# Nanobody swaps against a bacterial isomerase

The target is (4S)-4-hydroxy-5-phosphonooxypentane-2,3-dione isomerase from Pseudomonadota.

Target sequence: MEVTLVEINVKPDCIDAFLRVFRENHLGAVQEPGNMRFDVLQDSKIPTRFFIYEAYADEAAVLAHKKTPHYLACVDALEALMSEPRKKTVFNGIFP

Starting nanobody, numbered sequentially along the chain: EVQLVESGGGLVQAGGSLRLSCVASGIINSPKFQAWYRQPPGNERDWVATIIDDFAIYADSVKGRFTVSRDNAKNTLYLQMNSLEPEDTATYYCWDARNQIWGQGTLVTVSS

A model of the two together, with the target as the first chain:
């Protein structure tokens, strides 16, 4: 199981745009055969800070996700919304 | 089968305006998520703008100058380009996420 935690910080006036973009990515991602988790999380005190908690069955499932239309459209639009580059940490799922 | 056809490109002087159209033909599934891209001569394709339903997001290089819109009754996506600069010279492509299709492109040349 391949697990990724992605920290995304958005510009203050782009929160609504971010939610719209990630709603589409989330809806698509949770229907992918290899997807096990795709949580879009907002910091409870810092409304511009988000975390995406992702889990995929294996590396092939991660690669398949990155070829989907919902991922590609999301990545391109997201660049305009971020206040800083996104930060990824990759994990092995030990007790998911 | 769905096809996208861009039109409205051409030669324009710096400071000028053009409106690009992208007409969808055939059976189209929910055209909620569409975008404009451009490919400058000899360069890679760059993202320009995205529209999700009625919400538009722009690349920094075009924000304030370009406006994307959609007429659902005509299955047409528009890109209004104002205050054009020579750096805007490119082949412009429309793209539809849900159908995973590109148009054939329309050339915009901005002369100084």
């Amino acid at each position: 199981m391949e697990v990724t935690l992605v920290e995304i910080n958005v510009k203050p006036d782009c929160i609504d745009a971010f939610l719209r973009v990630f709603r589409e990515n989330h809806l698509g991602a949770v229907q992918e055969p290899g997807n096990m988790r795709f949580d879009v999380l907002q910091d409870s005190k810092i409304p511009t800070r988000f975390f995406i908690y992702e889990a995929y069955a294996d590396e092939a499932a991660v690669l398949a996700h990155k070829k989907t239309p919902h991922y590609l459209a999301c990545v391109d639009a997201l660049e305009a919304l971020m206040s800083e580059p996104r930060k990824k940490t990759v994990f092995n799922g030990i007790f998911p | 089968e769905v096809q996208l056809v861009e039109s409205g490109g051409g030669l324009v002087q710096a400071g000028g305006s053009l409106r690009l159209s992208c007409v969808a033909s055939g059976i189209i599934n929910s055209p909620k998520f569409q975008a404009w891209y451009r490919q400058p001569p000899g360069n890679e394709r760059d993202w320009v703008a995205t529209i999700i339903d009625d919400f538009a997001i722009y690349a920094d290089s075009v924000k304030g100058r370009f406006t994307v819109s959609r007429d659902n009754a005509k299955n047409t996506l528009y890109l209004q380009m104002n205050s054009l600069e020579p750096e805007d010279t490119a082949t412009y492509y429309c793209w539809d996420a849900r159908n995973q299709i590109w148009g054939q492109g329309t050339l915009v040349t901005v002369s100084s």

All structures and outcomes here come from a structural model, so they are plausible predictions that no measurement has checked.

## Candidate 1: F33R and F55W

For F33R with F55W, the predicted affinity flag is down. In the starting design, F33 in the binder's CDR1 lies against target E24 and A73, and F55 in CDR2 lies against target A17 and R20. The variant has no reliable pose, so its new contacts are unknown. Arginine brings charge to a partly nonpolar spot and tryptophan adds bulk, and either could be responsible. The starting design remains the running best.

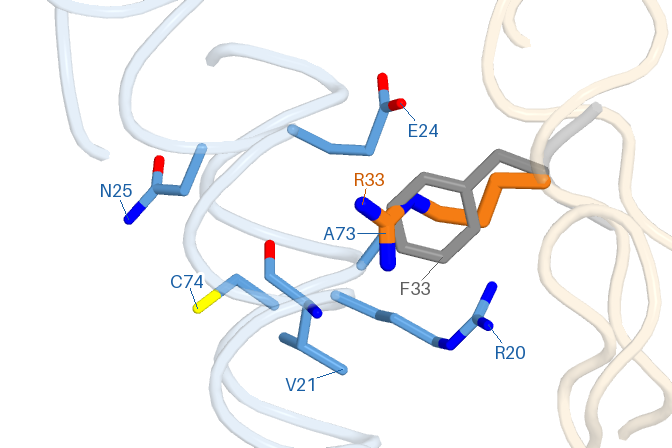
F33R laid onto the earlier pose near target V21, E24, A73 and C74, with the old side chain gray, the new one orange and target residues blue. In every panel, a dashed line is a polar contact in that particular model; the text counts only contacts that most of the models share.

## Candidate 2: T50R

In simulations of the complex, the T50R variant binds less favorably than the running best. T50 in the binder's CDR2 only grazes target A77, and with arginine there the model finds no convincing placement for the binder. A long, charged side chain may be hard to accommodate beside this small, nonpolar helix residue. T50 stays.

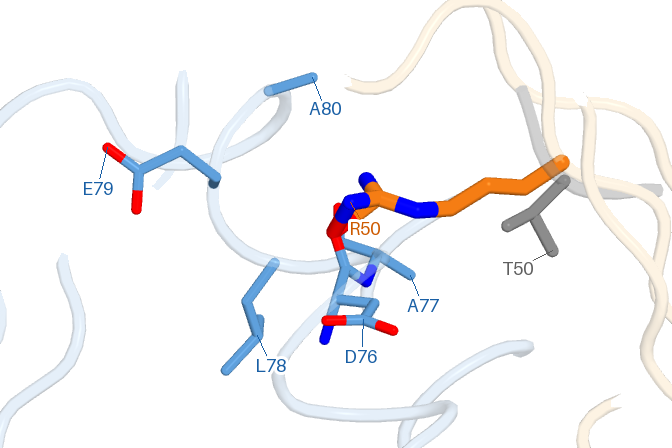
T50R beside target D76, A77 and A80.

## Candidate 3: F33L and I57L

Here is the call for F33L with I57L: predicted binding is down. Binder F33 rests on target E24 and A73, while I57 in CDR2 rests on target A17 and L81. No dependable pose emerges for the double variant. Both swaps preserve hydrophobic character, which suggests that shape matters at one or both positions, though their effects cannot be separated. Neither is kept.

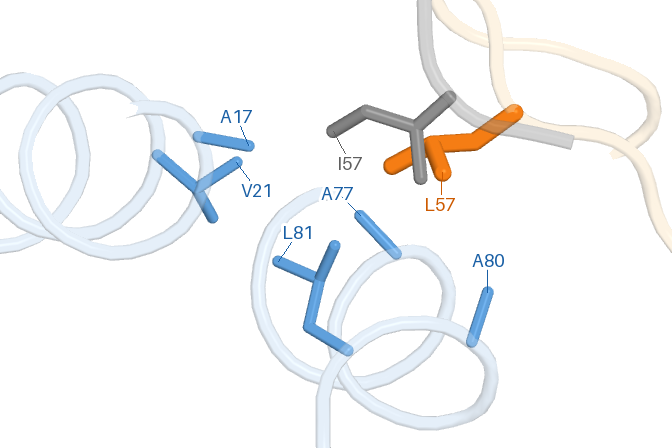
I57L among target A17, V21, A77, A80 and L81.

## Candidate 4: F33W and Y58L

Within the binder, F33W and Y58L together increase the predicted affinity for the target. W33 retains the phenylalanine's contacts with target E24 and A73 and extends to V21 and C74. The larger ring system plausibly covers more nonpolar surface across these two helical stretches. At CDR2 position 58, leucine skims target A80 just as tyrosine does. Elsewhere, binder R98 loses its salt bridge to target E24.

The contacts point toward W33, but this pairing does not isolate it. Both swaps enter the running best.

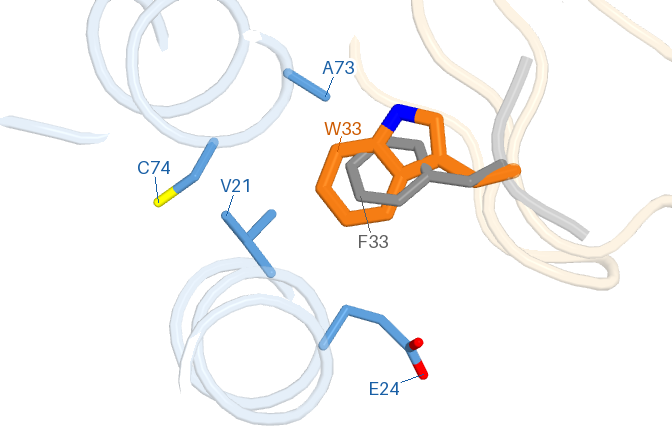
F33W against target V21, E24, A73 and C74.

## Candidate 5: I52V

Honestly, the I52V mutant looks like a step backward in the model. I52 in the binder's CDR2 sits against target R20 and V21, whereas valine, one carbon smaller, only brushes R20 and E24. The salt bridge from binder R98 to target E24 returns, but in this background it apparently does not make up for the thinner packing. The running best keeps I52.

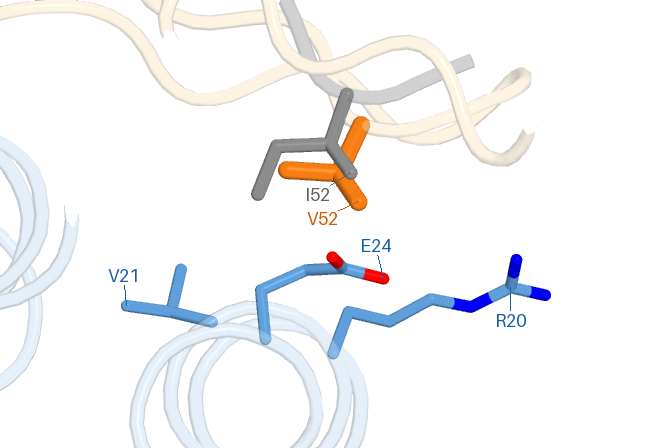
I52V near target R20, V21 and E24.

## Candidate 6: I52K

Flag on I52K: a large predicted affinity loss. The binder's isoleucine contacts target R20 and V21, and the lysine variant yields no trustworthy pose. A positive charge next to an arginine and a nonpolar valine is a likely mismatch, even with target E24 in the neighborhood. The swap is dropped.

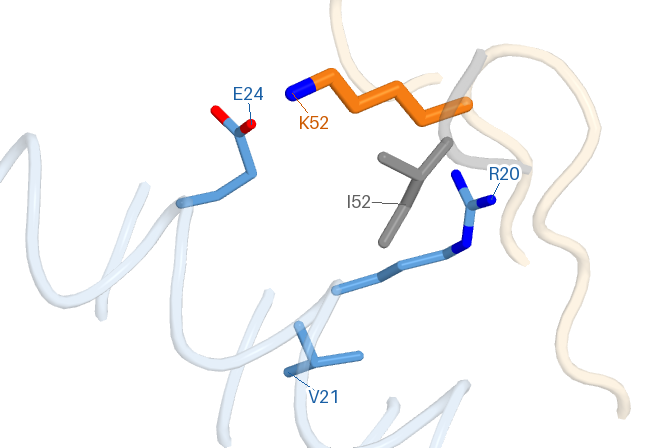
I52K laid onto the earlier pose near target R20, V21 and E24.

## Candidate 7: I57D

For I57D, the predicted affinity flag is sharply down. Binder I57 covers target A17 and L81, and the model cannot settle on a complex once aspartate replaces it. Neither target side chain can hydrogen-bond to a carboxylate, so burying one here would probably cost its hydration and offer little in return. I57 stays.

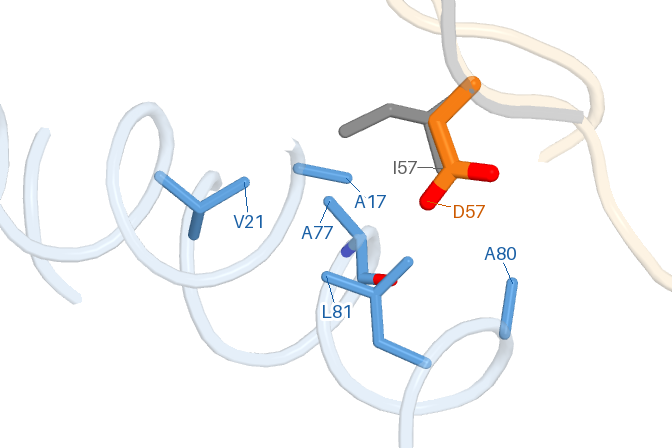
I57D laid onto the earlier pose near target A17, V21 and L81.

## Candidate 8: T50D and Q100E

In simulations, the variant carrying T50D and Q100E binds far less favorably than the running best. Binder T50 makes only glancing contact with target A77, and Q100 in CDR3 leans on target P69. The variant's pose is too uncertain to read. Each swap puts a negative charge by a nonpolar residue, and D50 might also be repelled by target D76, but the loss cannot be assigned to either alone. Both are discarded.

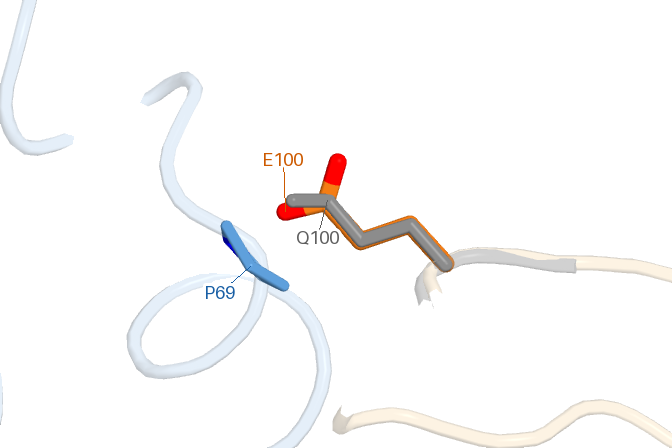
Q100E laid onto the earlier pose beside target P69.

## Candidate 9: F55W

Here is the call for F55W on its own: predicted binding is far down. Binder F55 lies against target A17 and R20, and tryptophan leaves the complex without a credible pose. The residue is still aromatic, so excess size against the helix is the likeliest explanation. This swap may also have contributed to the loss in candidate 1. It is not carried forward.

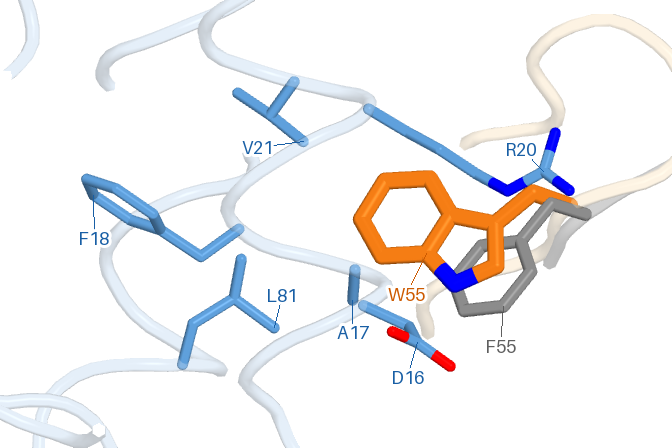
F55W laid onto the earlier pose near target D16, A17, R20 and V21.

## Candidate 10: F55V

Within the binder, the F55V change greatly increases the predicted affinity. Valine meets the same target residues as phenylalanine, A17 and R20. Nearby, binder D53 gains a salt bridge to target R20, while binder I52 loses contact with target V21 and binder W95 with target P69.

Read alongside F55W, this suggests that position 55 suits a compact hydrophobic side chain, perhaps because it lets CDR2 settle where D53 can reach the arginine. V55 joins the running best.

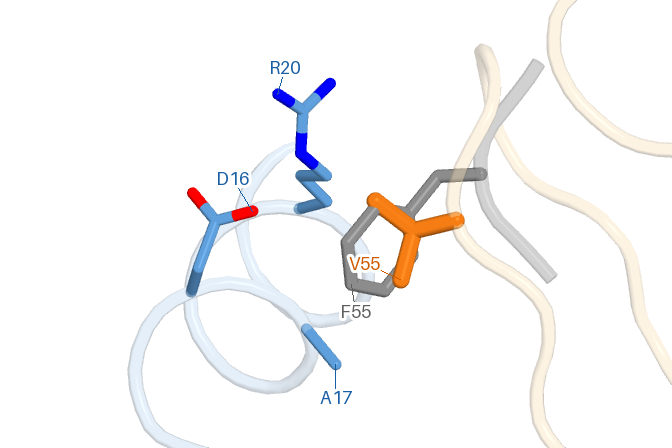
F55V against target D16, A17 and R20.

## Candidate 11: A97L

Honestly, the A97L mutant looks like an improvement in predicted binding. A97 in the binder's CDR3 has no consistent contact with the target, while leucine reaches target E24, P69 and A73. It probably fills space that alanine is too short to occupy.

Other contacts shift too. Binder I52 regains target V21, binder R98 again forms a salt bridge with target E24, and binder K32 is no longer close to the like-charged target R23. L97 is carried forward.

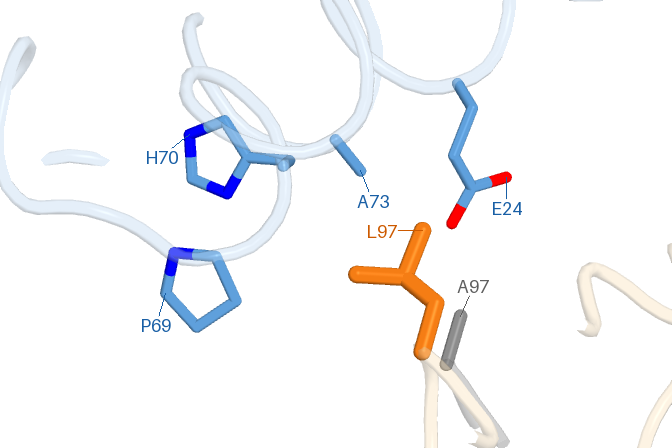
A97L among target E24, P69, H70 and A73.

## Candidate 12: W33M

Flag on W33M: predicted affinity is about unchanged. Methionine holds the binder tryptophan's contacts with target V21, E24 and A73 but gives up C74, and binder D53 now nestles against target R20. An aromatic ring therefore seems dispensable at position 33, provided a long, flexible nonpolar chain spans much of the same patch. With no clear gain, the running best keeps W33.

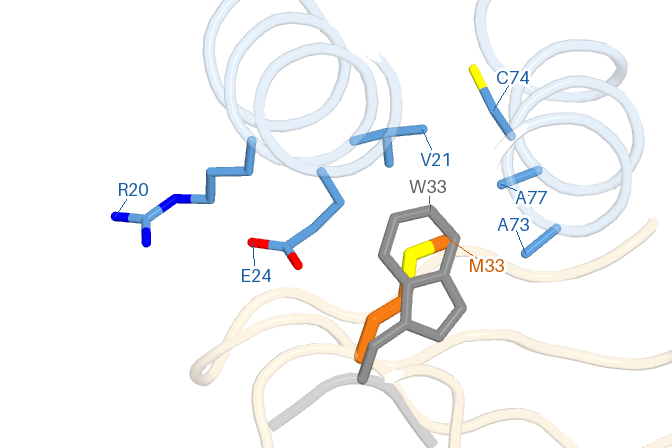
W33M near target V21, E24, A73 and C74.

## Candidate 13: W33G and V55K

For W33G with V55K, the predicted affinity flag is steeply down. Binder W33 spans target V21, E24, A73 and C74, and binder V55 touches target A17 and R20. The model gives no firm pose for the variant. Glycine removes the whole side chain from a broad contact, and lysine sets a positive charge beside target R20. Either could do the damage, and neither is kept.

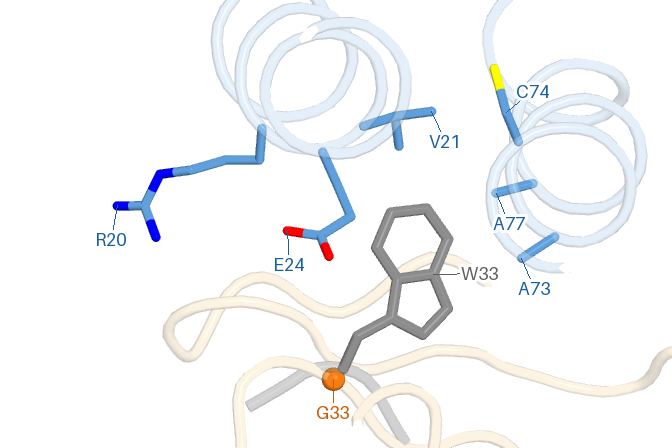
W33G laid onto the earlier pose near target V21, E24, A73 and C74.

## Candidate 14: D53G and R98L

In simulations, the variant with D53G and R98L binds much less favorably than the running best. Going in, D53 in the binder's CDR2 touches target R20 only lightly, and R98 in CDR3 forms a salt bridge with target E24. No reliable complex is found after the swaps. Both remove a charge that complements the target, and glycine may also loosen CDR2, so the individual costs are unknown. D53 and R98 stay.

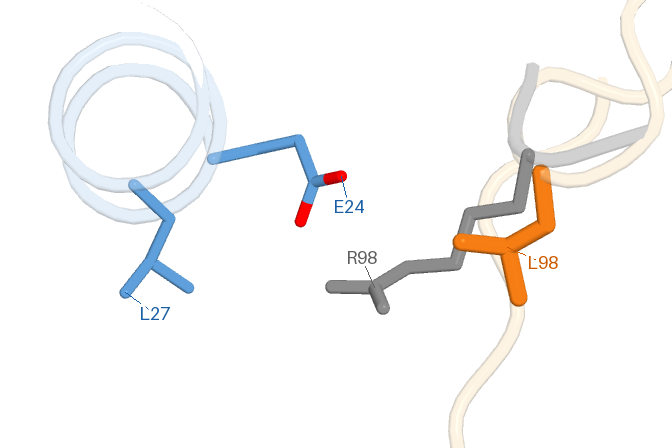
R98L laid onto the earlier pose near target E24 and L27.

## Candidate 15: W33F

Here is the call for W33F: predicted binding is down. Restoring the binder's original phenylalanine keeps target E24 and A73 in contact but loses V21 and C74. This isolates position 33 and supports a role for tryptophan in the gain from candidate 4. Tryptophan and methionine both reach target V21 and phenylalanine does not, so reach seems to matter more than aromaticity. W33 stays.

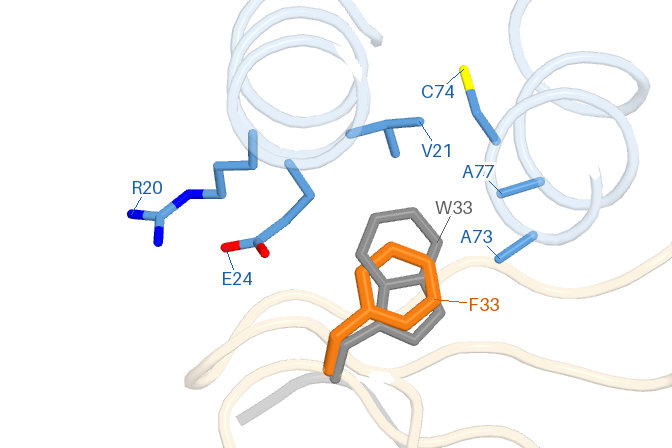
W33F near target V21, E24, A73 and C74.

## Candidate 16: I52V

Within the current binder, the I52V change increases the predicted affinity. Valine keeps isoleucine's contact with target R20 and lets go of V21. Around it, binder W33 reaches target A77, and binder D53 lies against target R20 and gains a salt bridge to R23. Binder L97 loses contact with target E24.

The same swap fares worse in candidate 5, before V55 and L97 are present. With those in place, the smaller side chain may allow its neighbors a closer fit, so its value appears to depend on background. V52 enters the running best.

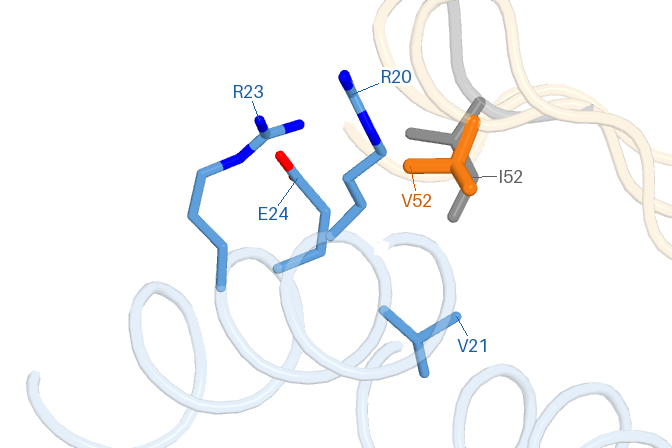
I52V near target R20, V21, R23 and E24.

## Candidate 17: L97F

Honestly, the L97F mutant looks like a setback in predicted binding. Binder L97 rests on target P69, H70 and A73, and phenylalanine keeps these and adds E24. Binder P31 also meets target E24, and binder D54 forms a salt bridge with target R20.

However, binder W33 loses target A77, and binder D53 loses both its packing on target R20 and its salt bridge to R23. The bulkier ring may shift the binder enough to trade good contacts for less useful ones. L97 stays.

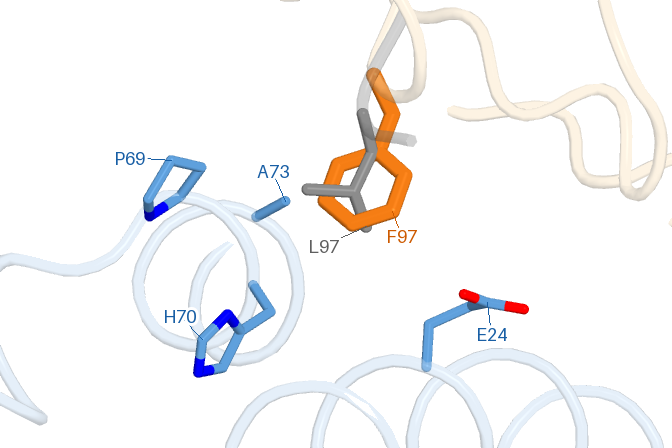
L97F among target E24, P69, H70 and A73.

## The final design

The overall best is candidate 16, which carries F33W, I52V, F55V, Y58L and A97L. It is predicted to bind far better than the starting design, and its modelled interface is confident.

Final sequence: EVQLVESGGGLVQAGGSLRLSCVASGIINSPKWQAWYRQPPGNERDWVATIVDDVAILADSVKGRFTVSRDNAKNTLYLQMNSLEPEDTATYYCWDLRNQIWGQGTLVTVSS

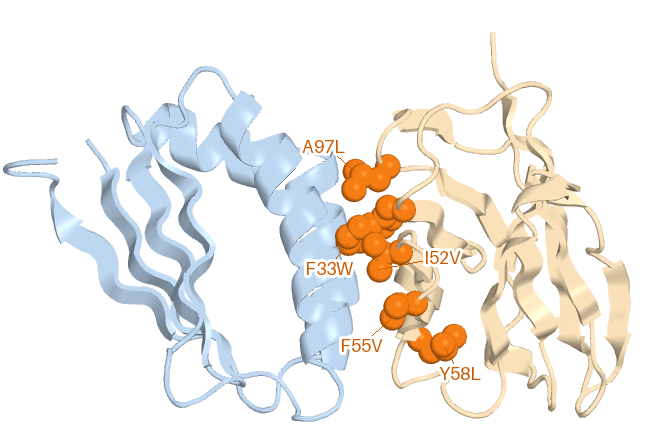
The final complex, with the target pale blue, the binder pale orange and the side chains that differ from the start shown as orange spheres.

## What this target wants from a binder

The predictions favor well-fitted hydrophobic side chains across a mostly helical surface. Binder position 33 needs enough reach to span target V21, E24 and A73, with tryptophan and methionine about equal and phenylalanine behind. Position 97 does best with leucine, rather than alanine or phenylalanine, against target P69, H70 and A73.

In CDR2, the model prefers compact V55 against target A17 and R20, and nonpolar I57 against target A17 and L81. V52 is favored only in the background containing V55 and L97. L58 has no demonstrated benefit of its own.

Complementary charges accompany this packing: binder D53 pairs with target R20 and R23, and binder R98 with target E24. Removing both is strongly disfavored. Other binder contacts are never varied, namely framework Y37 hydrogen-bonding to target D76, framework W47 on target D76, A77 and A80, and CDR3 W95 on target P69. Two like-charge approaches remain, binder K63 near target K11 and binder R98 near target R23.

The predictions argue against tryptophan at binder position 55, arginine at 50, lysine at 52 and aspartate at 57. They favor sizing each side chain to its space and keeping charges where the target offers an opposite partner.